Scientist: The target is octanoyltransferase from Shewanella loihica: MPLKDTVLHIRHLGRQDYESVWHAMQEYTDNRDETSRDELWIVEHPPVFTQGQAGKSEHILNPGDIPVIQVDRGGQVTYHGPGQLVAYPLLDIKRLKIGVRQLVTDIEQSIVKMLALYGIEAYPKADAPGVYVEERKIASLGLRIRKGCSFHGLALNVDMDMSPFQRINPCGYAGLEMAQCKPLKGPQSVEEAGEKLIQTFSQELGYQHLEHHQGLTD

The starting nanobody, numbered sequentially along its chain, is: DVQLVESGGGLVQPGGSLRLSCAASGFTFSNSEMGWFRQAPGKEREFIGTIDPDGSDSWYAVSEKGRFTISRDNSKNTLYLQMNSLRPEDTAVYYCARDDNDDGDDDTQYWGQGTLVTVSS

This is the structural model for those sequences.
Amino acid sequence: MPLKDTVLHIRHLGRQDYESVWHAMQEYTDNRDETSRDELWIVEHPPVFTQGQAGKSEHILNPGDIPVIQVDRGGQVTYHGPGQLVAYPLLDIKRLKIGVRQLVTDIEQSIVKMLALYGIEAYPKADAPGVYVEERKIASLGLRIRKGCSFHGLALNVDMDMSPFQRINPCGYAGLEMAQCKPLKGPQSVEEAGEKLIQTFSQELGYQHLEHHQGLTD
Amino acid sequence: DVQLVESGGGLVQPGGSLRLSCAASGFTFSNSEMGWFRQAPGKEREFIGTIDPDGSDSWYAVSEKGRFTISRDNSKNTLYLQMNSLRPEDTAVYYCARDDNDDGDDDTQYWGQGTLVTVSS
């Protein structure tokens, strides 16, 4: 099957518990083979702090009632909550013939190009995964590769309560400012942001065909 | 403290073969995806291929067309690149690196000095 004819399957999960989706990603990744589909899962989570493998507990300042979950992605602590677009690319990068760092670059460029549709000048940083606007972080990235297949992914701040970010040092640095799309006249909802990101993501990665699904079952 | 030392480069005729080595220290080698990269004069550094932490899978850039093989020996903290059927276009400085996105305590991409491979007719 030619690579240029590979279909990207988009799964719209709505608002879902973090741990159930995380375990579903692990299951998909552990059970996939060369015939398995490339998928992009679009989701929102209830409030949760997640601590990556490089995370240090000193960067969790005051979690309050928000649960803290130790996870197997790379990176430090971050926050997910309503109004944040979370997208999980479950891709076979062996089939794409790219390295892990190139996948991160492609995801960052997908977000940069999506924000550019709204006249927002965004950029990645060479030494820190993520997308920035005027030195504020608007999207966070953290991937895991297992058997040449990706899981975890990106979180784009759209129209959310930003105060939980003050309860952690994201990326391990105090004083990192976070941004979101709506005040910058970007996408006004997670649904709108997701629709545009799917376009730029598929273009950046070279998928010519998309199939949309609701939920984790066909 | 991350240190990557490439070796095994040299002058070779077209059609020849070389095996490059990369000695790694300062991190848990067996937990990392490792990659080979190269930079020809006047060009950007380009990806060659990546290998899983346990060595079970490797994959390569489209341009490599089956001539190169990556392997690793985790007991020696060493990464290898076997290059066959070399062409003048393969002339470059070859680098090994971690191929991951861990931005925790080491968000700077570490590169060694590289090892020069010259393929001349």
């Amino acid at each position: 099957m030619p690579l240029k004819d590979t279909v990207l399957h988009i799964r719209h999960l709505g608002r879902q518990d973090y741990e159930s989706v995380w375990h579903a990603m692990q299951e998909y990744t552990d059970n996939r083979d060369e015939t398995s589909r490339d998928e992009l899962w679009i989701v929102e989570h209830p409030p949760v702090f997640t601590q990556g493998q490089a995370g240090k507990s000193e960067h969790i300042l005051n979690p309050g009632d928000i649960p803290v979950i130790q996870v197997d992605r790379g990176g430090q602590v971050t926050y997910h909550g309503p109004g944040q677009l979370v997208a999980y690319p479950l891709l076979d990068i062996k089939r794409l013939k790219i390295g892990v760092r190139q996948l991160v670059t492609d995801i960052e460029q997908s977000i940069v190009k999506m924000l550019a549709l709204y006249g927002i000048e965004a950029y990645p940083k060479a030494d820190a995964p993520g997308v920035y606007v005027e030195e504020r972080k608007i999207a966070s990235l953290g991937l895991r590769i297992r058997k040449g297949c990706s899981f975890h992914g990106l979180a784009l701040n759209v129209d959310m309560d930003m105060s939980p970010f003050q309860r952690i040092n994201p990326c391990g640095y105090a004083g990192l400012e976070m941004a979101q799309c709506k005040p910058l006249k970007g996408p006004q909802s997670v649904e709108e942001a997701g629709e545009k990101l799917i376009q730029t993501f598929s273009q950046e990665l070279g998928y010519q065909h998309l199939e949309h699904h609701q939920g984790l079952t066909d | 403290d991350v240190q990557l030392v490439e070796s095994g480069g040299g002058l070779v005729q077209p059609g020849g073969s070389l095996r490059l080595s990369c000695a790694a220290s300062g991190f848990t080698f067996s937990n990392s995806e490792m990659g080979w990269f190269r930079q020809a004069p006047g060009k950007e550094r380009e990806f060659i291929g990546t290998i899983d932490p346990d060595g079970s899978d490797s994959w390569y850039a489209v341009s490599e067309k089956g001539r190169f093989t990556i392997s690793r020996d985790n007991s020696k903290n060493t990464l290898y690149l076997q290059m066959n059927s070399l062409r003048p276009e393969d002339t470059a400085v070859y680098y090994c690196a971690r191929d991951d996105n861990d931005d925790g305590d080491d968000d700077t991409q570490y590169w060694g000095q590289g090892t020069l491979v010259t393929v001349s007719s």

Colleague: All the structures and shifts in binding discussed here are predicted, not measured.

Scientist: Binder D107, in CDR3, lies against the like-charged target D127. With D107->Y, would the binder hold on more firmly?

Colleague: No, it is predicted to hold about as firmly as before. The tyrosine touches target D127, P129 and Y173 and hydrogen-bonds to the C171 backbone. Binder D100 loses its salt bridge to target R101, however, so gains and losses may cancel. The starting design remains the baseline.

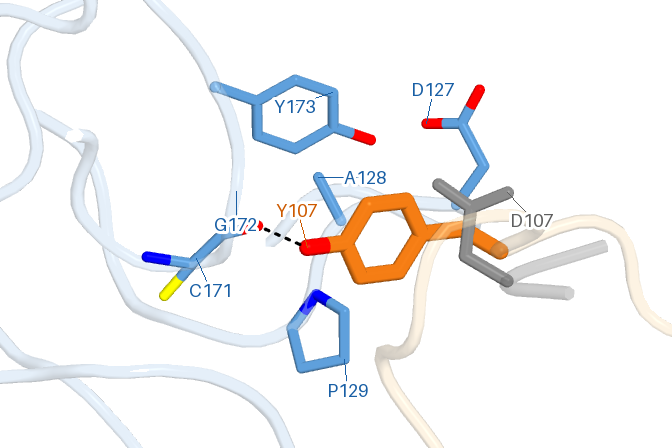
D107->Y near target D127, P129, C171 and Y173, with the old side chain gray, the new one orange and target residues blue. Each close-up shows one of several predicted models, with close polar atoms joined by dashes; the text follows the consensus of the predictions, so the two can differ.

Scientist: Binder E33, in CDR1, rests on target I145. Is E33->Y a gain, a loss or neutral?

Colleague: A predicted gain, and this mutant becomes the baseline. The tyrosine keeps that contact and adds a hydrogen bond to the target's G148 backbone. An aromatic ring probably suits the nonpolar isoleucine better than a charged carboxylate does.

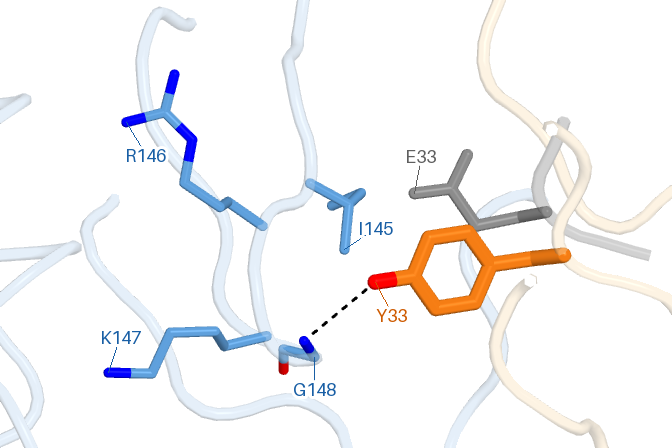
E33->Y beside target I145 and G148.

Scientist: Binder W59, in CDR2, touches target I93, K94, K97 and G148 and hydrogen-bonds to the I98 backbone. Is W59->Y likely to be harmful?

Colleague: Yes, it is predicted to be very harmful. The binder can no longer be placed reliably on the target. Tyrosine is still aromatic, but presumably cannot supply tryptophan's broad surface and hydrogen-bond geometry together.

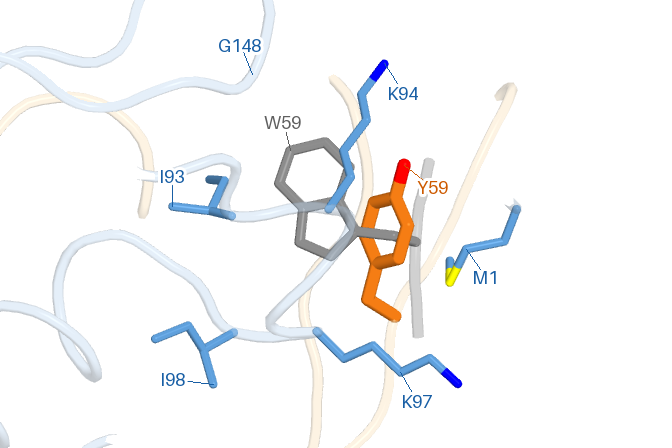
W59->Y among target I93, K94, K97 and I98.

Scientist: The backbone of binder T108, in CDR3, hydrogen-bonds to target R101. Would one anticipate T108->W binding less well than the baseline?

Colleague: Yes, weaker binding is predicted. The tryptophan lies against target R101 and D127, but the binder shifts, and its Y33 and W59 lose their hydrogen bonds to target G148 and I98. The added bulk may pull these anchors out of place.

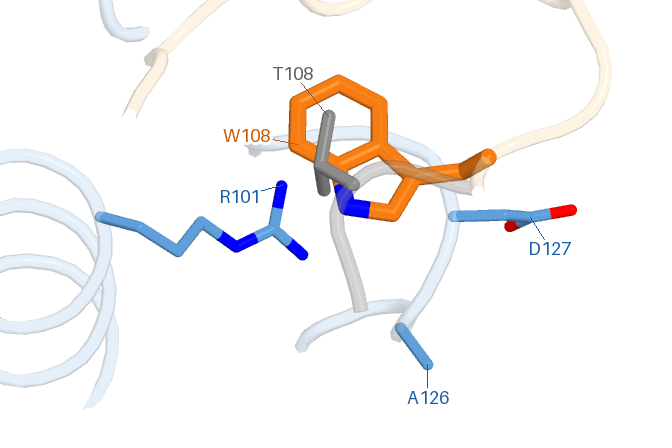
T108->W near target R101 and D127, with the old binder laid onto the new pose.

Scientist: Binder D99, in CDR3, touches target G99 and V100 and hydrogen-bonds to the backbone of V100 and R101. What's D99->E likely to do?

Colleague: It probably diminishes binding, though the prediction leaves some doubt. Glutamate keeps those contacts and also leans on target R101, while the pose moves and binder N101 leaves target V104. The extra methylene may be awkward to accommodate.

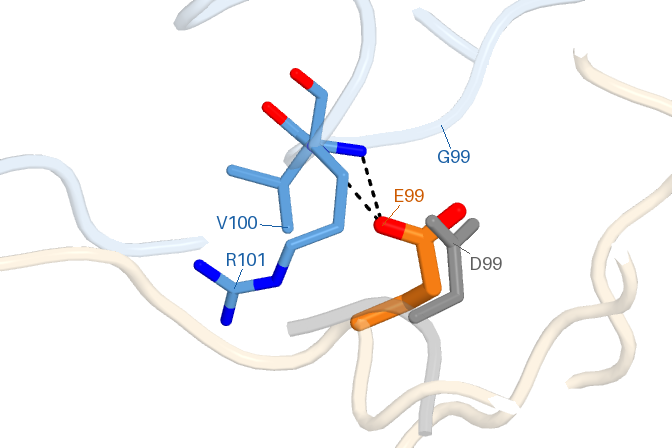
D99->E beside target G99, V100 and R101.

Scientist: Binder N101, in CDR3, touches target V104 and hydrogen-bonds to the L143 backbone. Is N101->F a neutral change?

Colleague: No, it's predicted to be beneficial, and it joins Y33 in the baseline. Phenylalanine gives up the hydrogen bond but spreads across target V104, P129, L141, G142 and L143. Covering this largely nonpolar patch seems to be worth more than one polar contact.

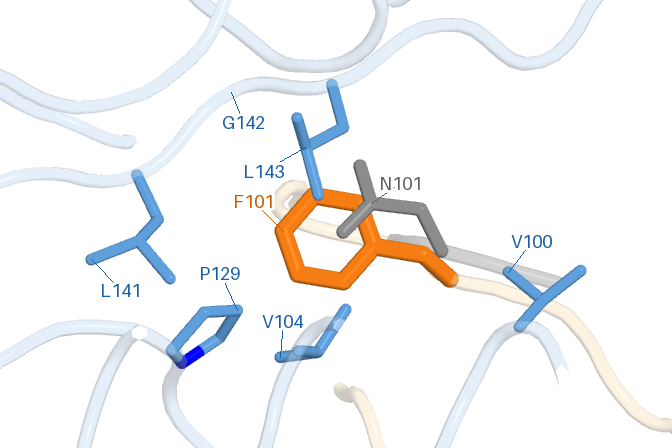
N101->F among target V104, P129, L141, G142 and L143.

Scientist: Binder D107 now forms a salt bridge with target R101, hydrogen-bonds through its backbone to R101 and D127, and touches P129. Would D107->Y tighten the hold here?

Colleague: No, the predicted hold is about the same. The tyrosine only grazes target D127 and A128, while binder F37 and A97 come against target R101, perhaps making up for the lost contacts. The baseline keeps D107.

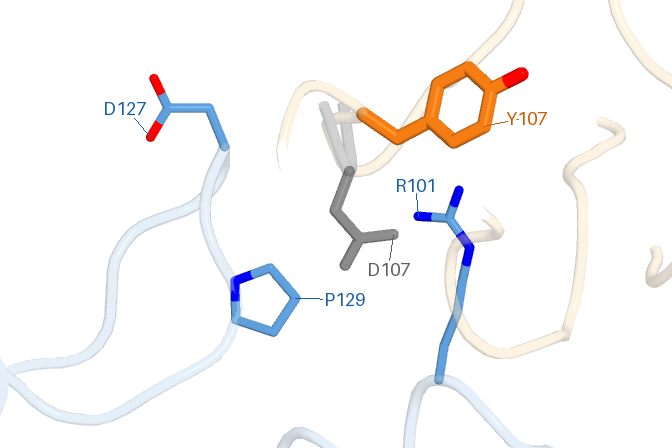
D107->Y near target R101, D127 and P129.

Scientist: Binder D99 still grips the target backbone at V100 and R101. How would you label D99->E on this baseline: gain, loss or neutral?

Colleague: A predicted loss. Glutamate again keeps both hydrogen bonds and adds contact with target R101, so the contacts alone don't explain it. The shorter aspartate may fit this loop with less strain.

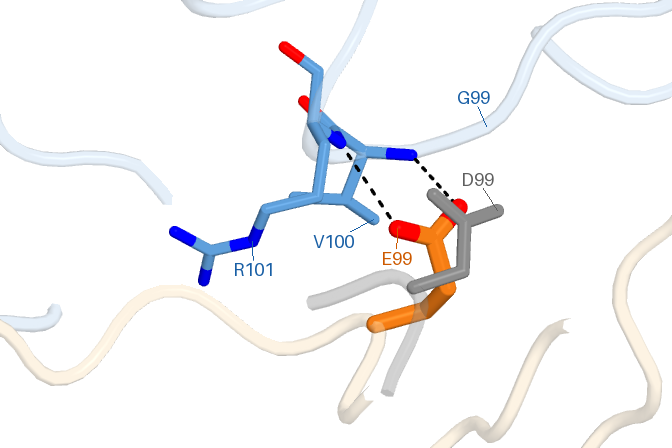
D99->E alongside target G99, V100 and R101.

Scientist: Binder Y33 touches target V100 and I145 and bonds to G148, while binder D99 holds the backbone site. Binder F101 covers the nonpolar patch, and the backbone of D105, also in CDR3, bonds to target Y173. Is Y33->F/D99->E/F101->N/D105->G likely to do harm?

Colleague: Yes, harm is predicted. F33 retains only target I145, and N101 misses target P129 and L141. E99 keeps its hydrogen bonds, and G105 bonds to the target's C171 backbone. Reduced nonpolar coverage may contribute, but no single change can take the blame.

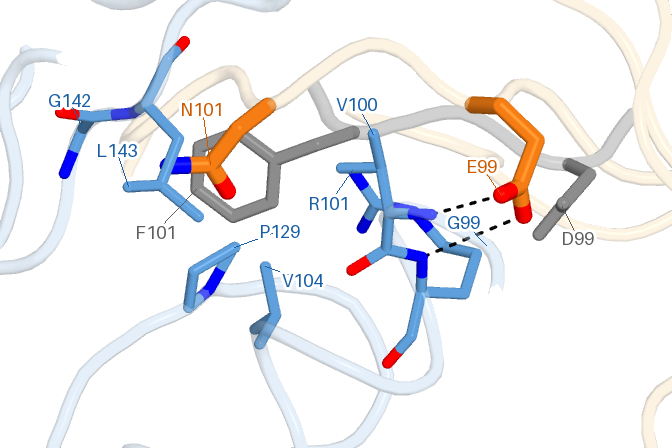
F101->N and D99->E near target V100, R101, V104 and L143.

Scientist: Binder Y33, D99 and F101 have those same contacts, and D102, in CDR3, just brushes target P129. Is Y33->D/D99->E/F101->W/D102->L expected to bind less well than the baseline?

Colleague: Yes, weaker binding is expected. The binder repositions, with D33 hardly reaching the target and W101 moving to target G74 and R144. L102 settles on target V100, R101 and V104, and E99 forms a salt bridge with R101. Losing the ring at binder position 33 is one plausible cost among several.

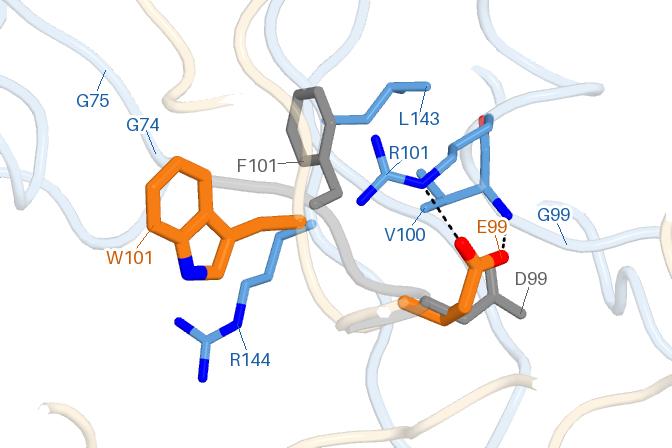
F101->W and D99->E near target G74, V100, R101 and R144, with the old binder laid onto the new pose.

Scientist: Binder D57, in CDR2, makes a salt bridge with target K94. What is D57->Y likely to do to binding?

Colleague: Likely nothing, by the prediction, so D57 stays. The tyrosine hydrogen-bonds to target K94 and lies against both K94 and K147. A ring along the lysine side chains may be a fair exchange for the charge pair.

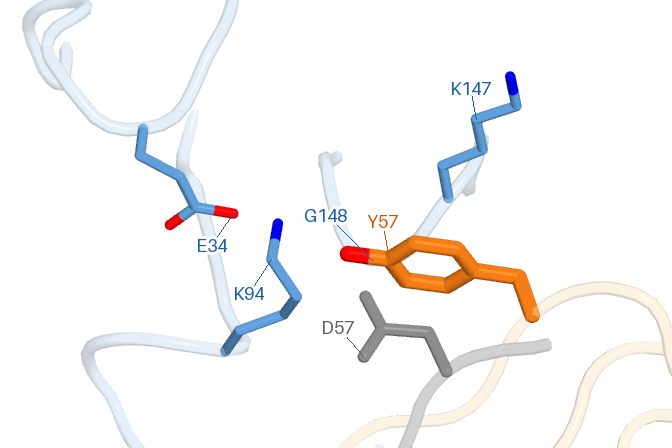
D57->Y beside target K94 and K147.

Scientist: Binder D99 accepts hydrogen bonds from the target's V100 and R101 backbone. Is D99->N neutral as far as binding goes?

Colleague: No, it's predicted to be severely detrimental. Asparagine still touches target G99 and V100 and bonds to V100, but the bond to R101 disappears. A carboxylate has two accepting oxygens, and an amide swaps one for a donor, which probably suits neighboring backbone NH groups poorly.

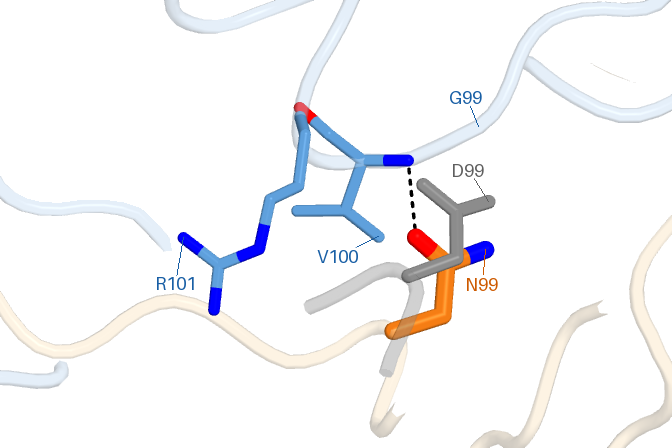
D99->N beside target G99, V100 and R101.

Scientist: Binder D99 holds that site, and D107 pairs with target R101. Binder D100 only skims target V100 and R101, as D102 does target P129. Would D99->E/D100->P/D102->L/D107->Y hold the target more firmly?

Colleague: Yes, more firmly in the prediction, and all four changes enter the baseline. The pose shifts, with E99 keeping both hydrogen bonds and P100 resting on target V100 and R101. L102 covers target V100, L143, R144 and I145. Y107 takes over target V104 and P129 from binder F101 and bonds to the target's L143 backbone. Trading three aspartates for less polar residues may let the loop repack, though the credit belongs to the set.

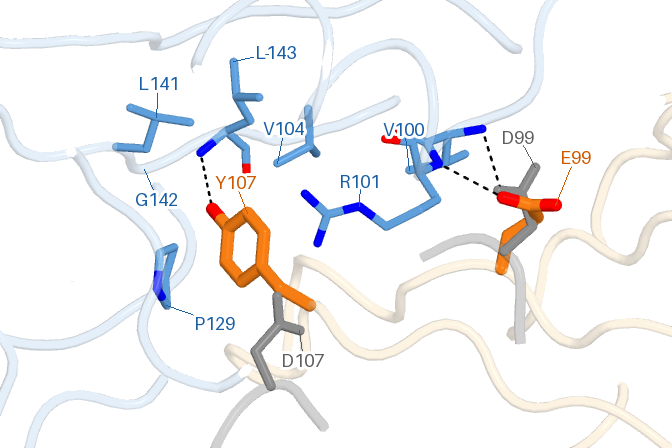
D107->Y and D99->E near target V100, R101, V104, P129 and L143.

Scientist: Binder Y33 contacts target V100, I145 and G148, while F101 now has no consistent partner. In CDR3, G104 brushes target A54 and D105 touches target G75. Is Y33->F/F101->N/G104->L/D105->G a gain, a loss or neutral?

Colleague: Neutral, as modelled, so the baseline stands. F33 keeps target V100 and I145 without the G148 hydrogen bond, and the other three make little or no contact. This suggests that the ring at binder position 33 matters more than its hydroxyl, and that the repacked loop depends less on F101.

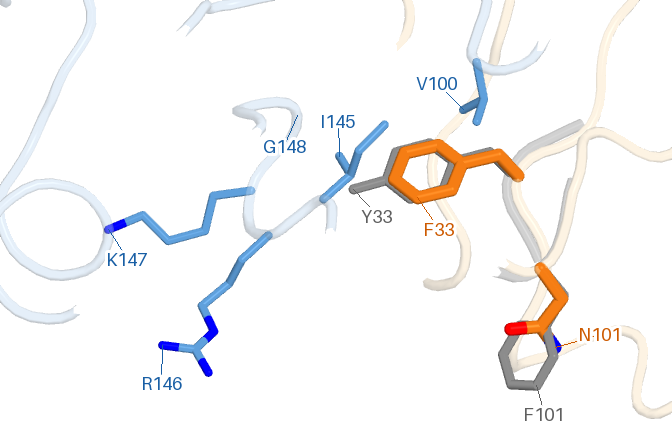
Y33->F and F101->N with target V100, I145 and G148.

Scientist: Binder W59 sits against target I93, K94 and K97, still bonded to the I98 backbone. Is W59->D likely to hurt binding?

Colleague: Yes, a large loss is predicted, and no dependable binding arrangement emerges. The nearby lysines might seem to invite an acid, but aspartate has neither the indole's surface nor its hydrogen-bond donor, which this site appears to need.

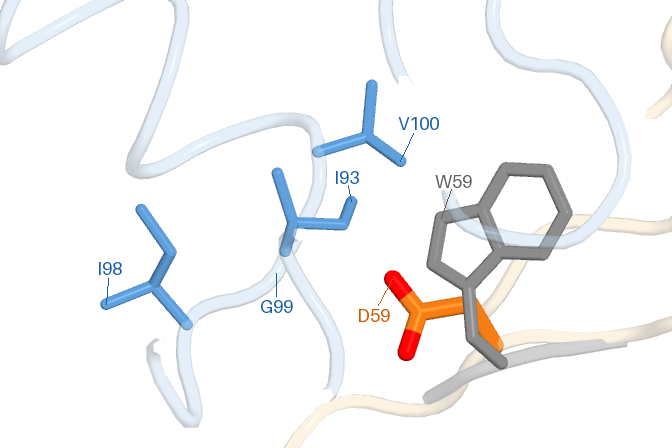
W59->D near target I93, I98, G99 and V100, with the old binder laid onto the new pose.

Scientist: Binder D103, in CDR3, lies against target R144 and forms a salt bridge with it. Would you anticipate D103->T binding less well?

Colleague: Yes, much weaker binding is predicted. Threonine touches target A54 instead, the binder moves, and its Y33 loses contact with target V100 and I145 and its bond to G148. The cost may reflect that wider rearrangement as much as the missing charge pair.

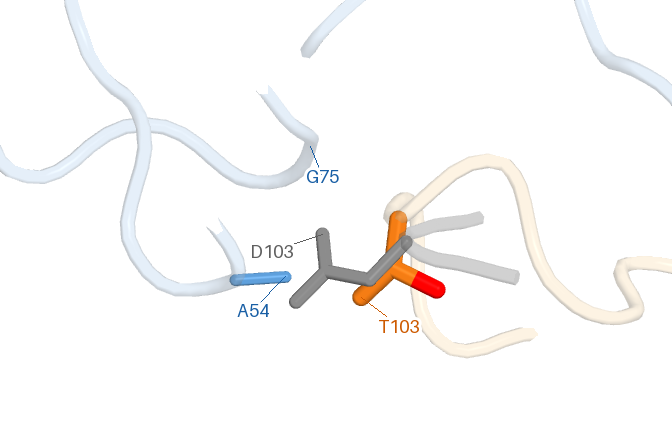
D103->T near target A54 and G75, with the old binder laid onto the new pose.

Scientist: Binder L102 nestles among target V100, L143, R144 and I145. What's the likely effect of L102->E?

Colleague: It is predicted to diminish binding. Glutamate leaves those residues and touches target R146 instead. Burying a carboxylate among mostly nonpolar side chains is costly, which probably explains why it turns away.

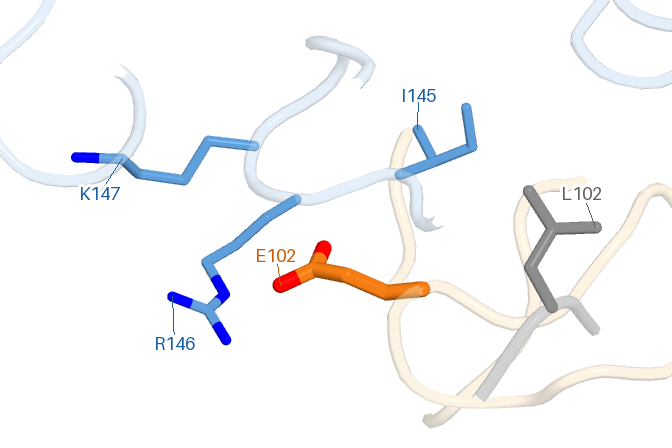
L102->E near target I145, R146 and K147, with the old binder laid onto the new pose.

Scientist: Binder S32, in CDR1, has no regular contact. In CDR3, L102 fills that same site, D105 touches target G75 and Q109 touches target R101. Is S32->Y/L102->P/D105->G/Q109->L neutral?

Colleague: Yes, it's predicted to be neutral, and the baseline is unchanged. Y32 finds no steady partner, P102 and G105 scarcely reach the target, and L109 stays on target R101. Binder F101 moves onto target V100 and V104, possibly standing in for the leucine. Binder D103 loses its salt bridge, so that pair seems dispensable in this setting.

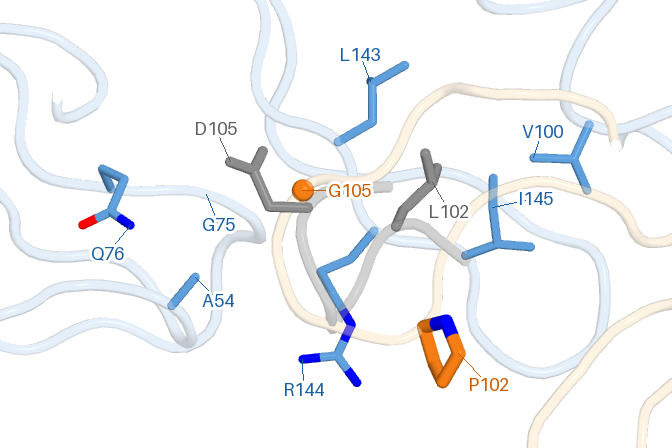
L102->P and D105->G near target G75, V100, L143, R144 and I145.

Scientist: Binder Y33 lies over target V100, I145 and G148 and bonds to the G148 backbone. Would Y33->I give a firmer hold?

Colleague: No, a looser hold is predicted. Isoleucine reaches only target V100. Being nonpolar is apparently not enough, and a ring's length and flat face may be needed to reach target I145 as well.

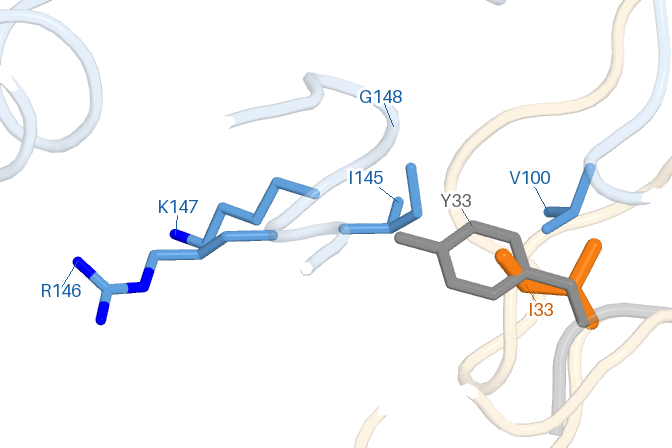
Y33->I beside target V100, I145 and G148.

Scientist: Which design comes out best overall?

Colleague: The one carrying E33->Y/D99->E/D100->P/N101->F/D102->L/D107->Y. It is predicted to bind far better than the start, with a confidently modelled interface. Its sequence is: DVQLVESGGGLVQPGGSLRLSCAASGFTFSNSYMGWFRQAPGKEREFIGTIDPDGSDSWYAVSEKGRFTISRDNSKNTLYLQMNSLRPEDTAVYYCAREPFLDGDDYTQYWGQGTLVTVSS

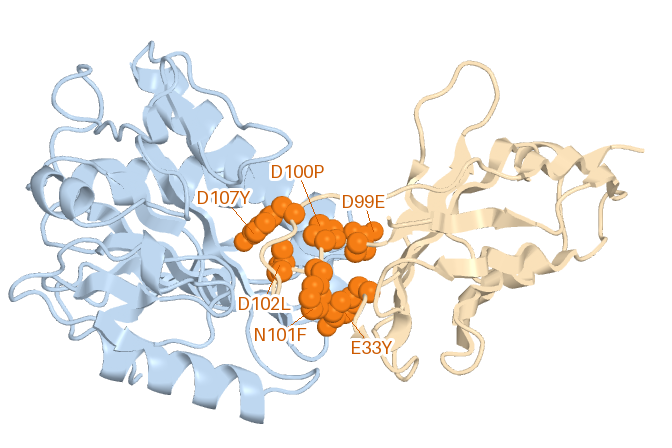
The whole final complex, with the target pale blue, the binder pale orange and side chains that differ from the start as orange spheres.

Scientist: So what does this target want from a binder?

Colleague: The predictions favor tryptophan at binder position 59, against target I93, K94 and K97, and an aromatic ring at 33, over target V100 and I145. Binder position 99 needs a carboxylate facing the target's V100 and R101 backbone. Aspartate fares better there in single changes, while glutamate works within the repacked CDR3.

They also favor covering the target's nonpolar surface around V100, V104, P129 and L143, with binder F101 or with P100, L102 and Y107 together, and keeping binder D103 near target R144. Binder position 57 tolerates either aspartate or tyrosine. On the binder, they argue against smaller residues at 59, losing the ring at 33, asparagine at 99, glutamate at 102, threonine at 103 and tryptophan at 108.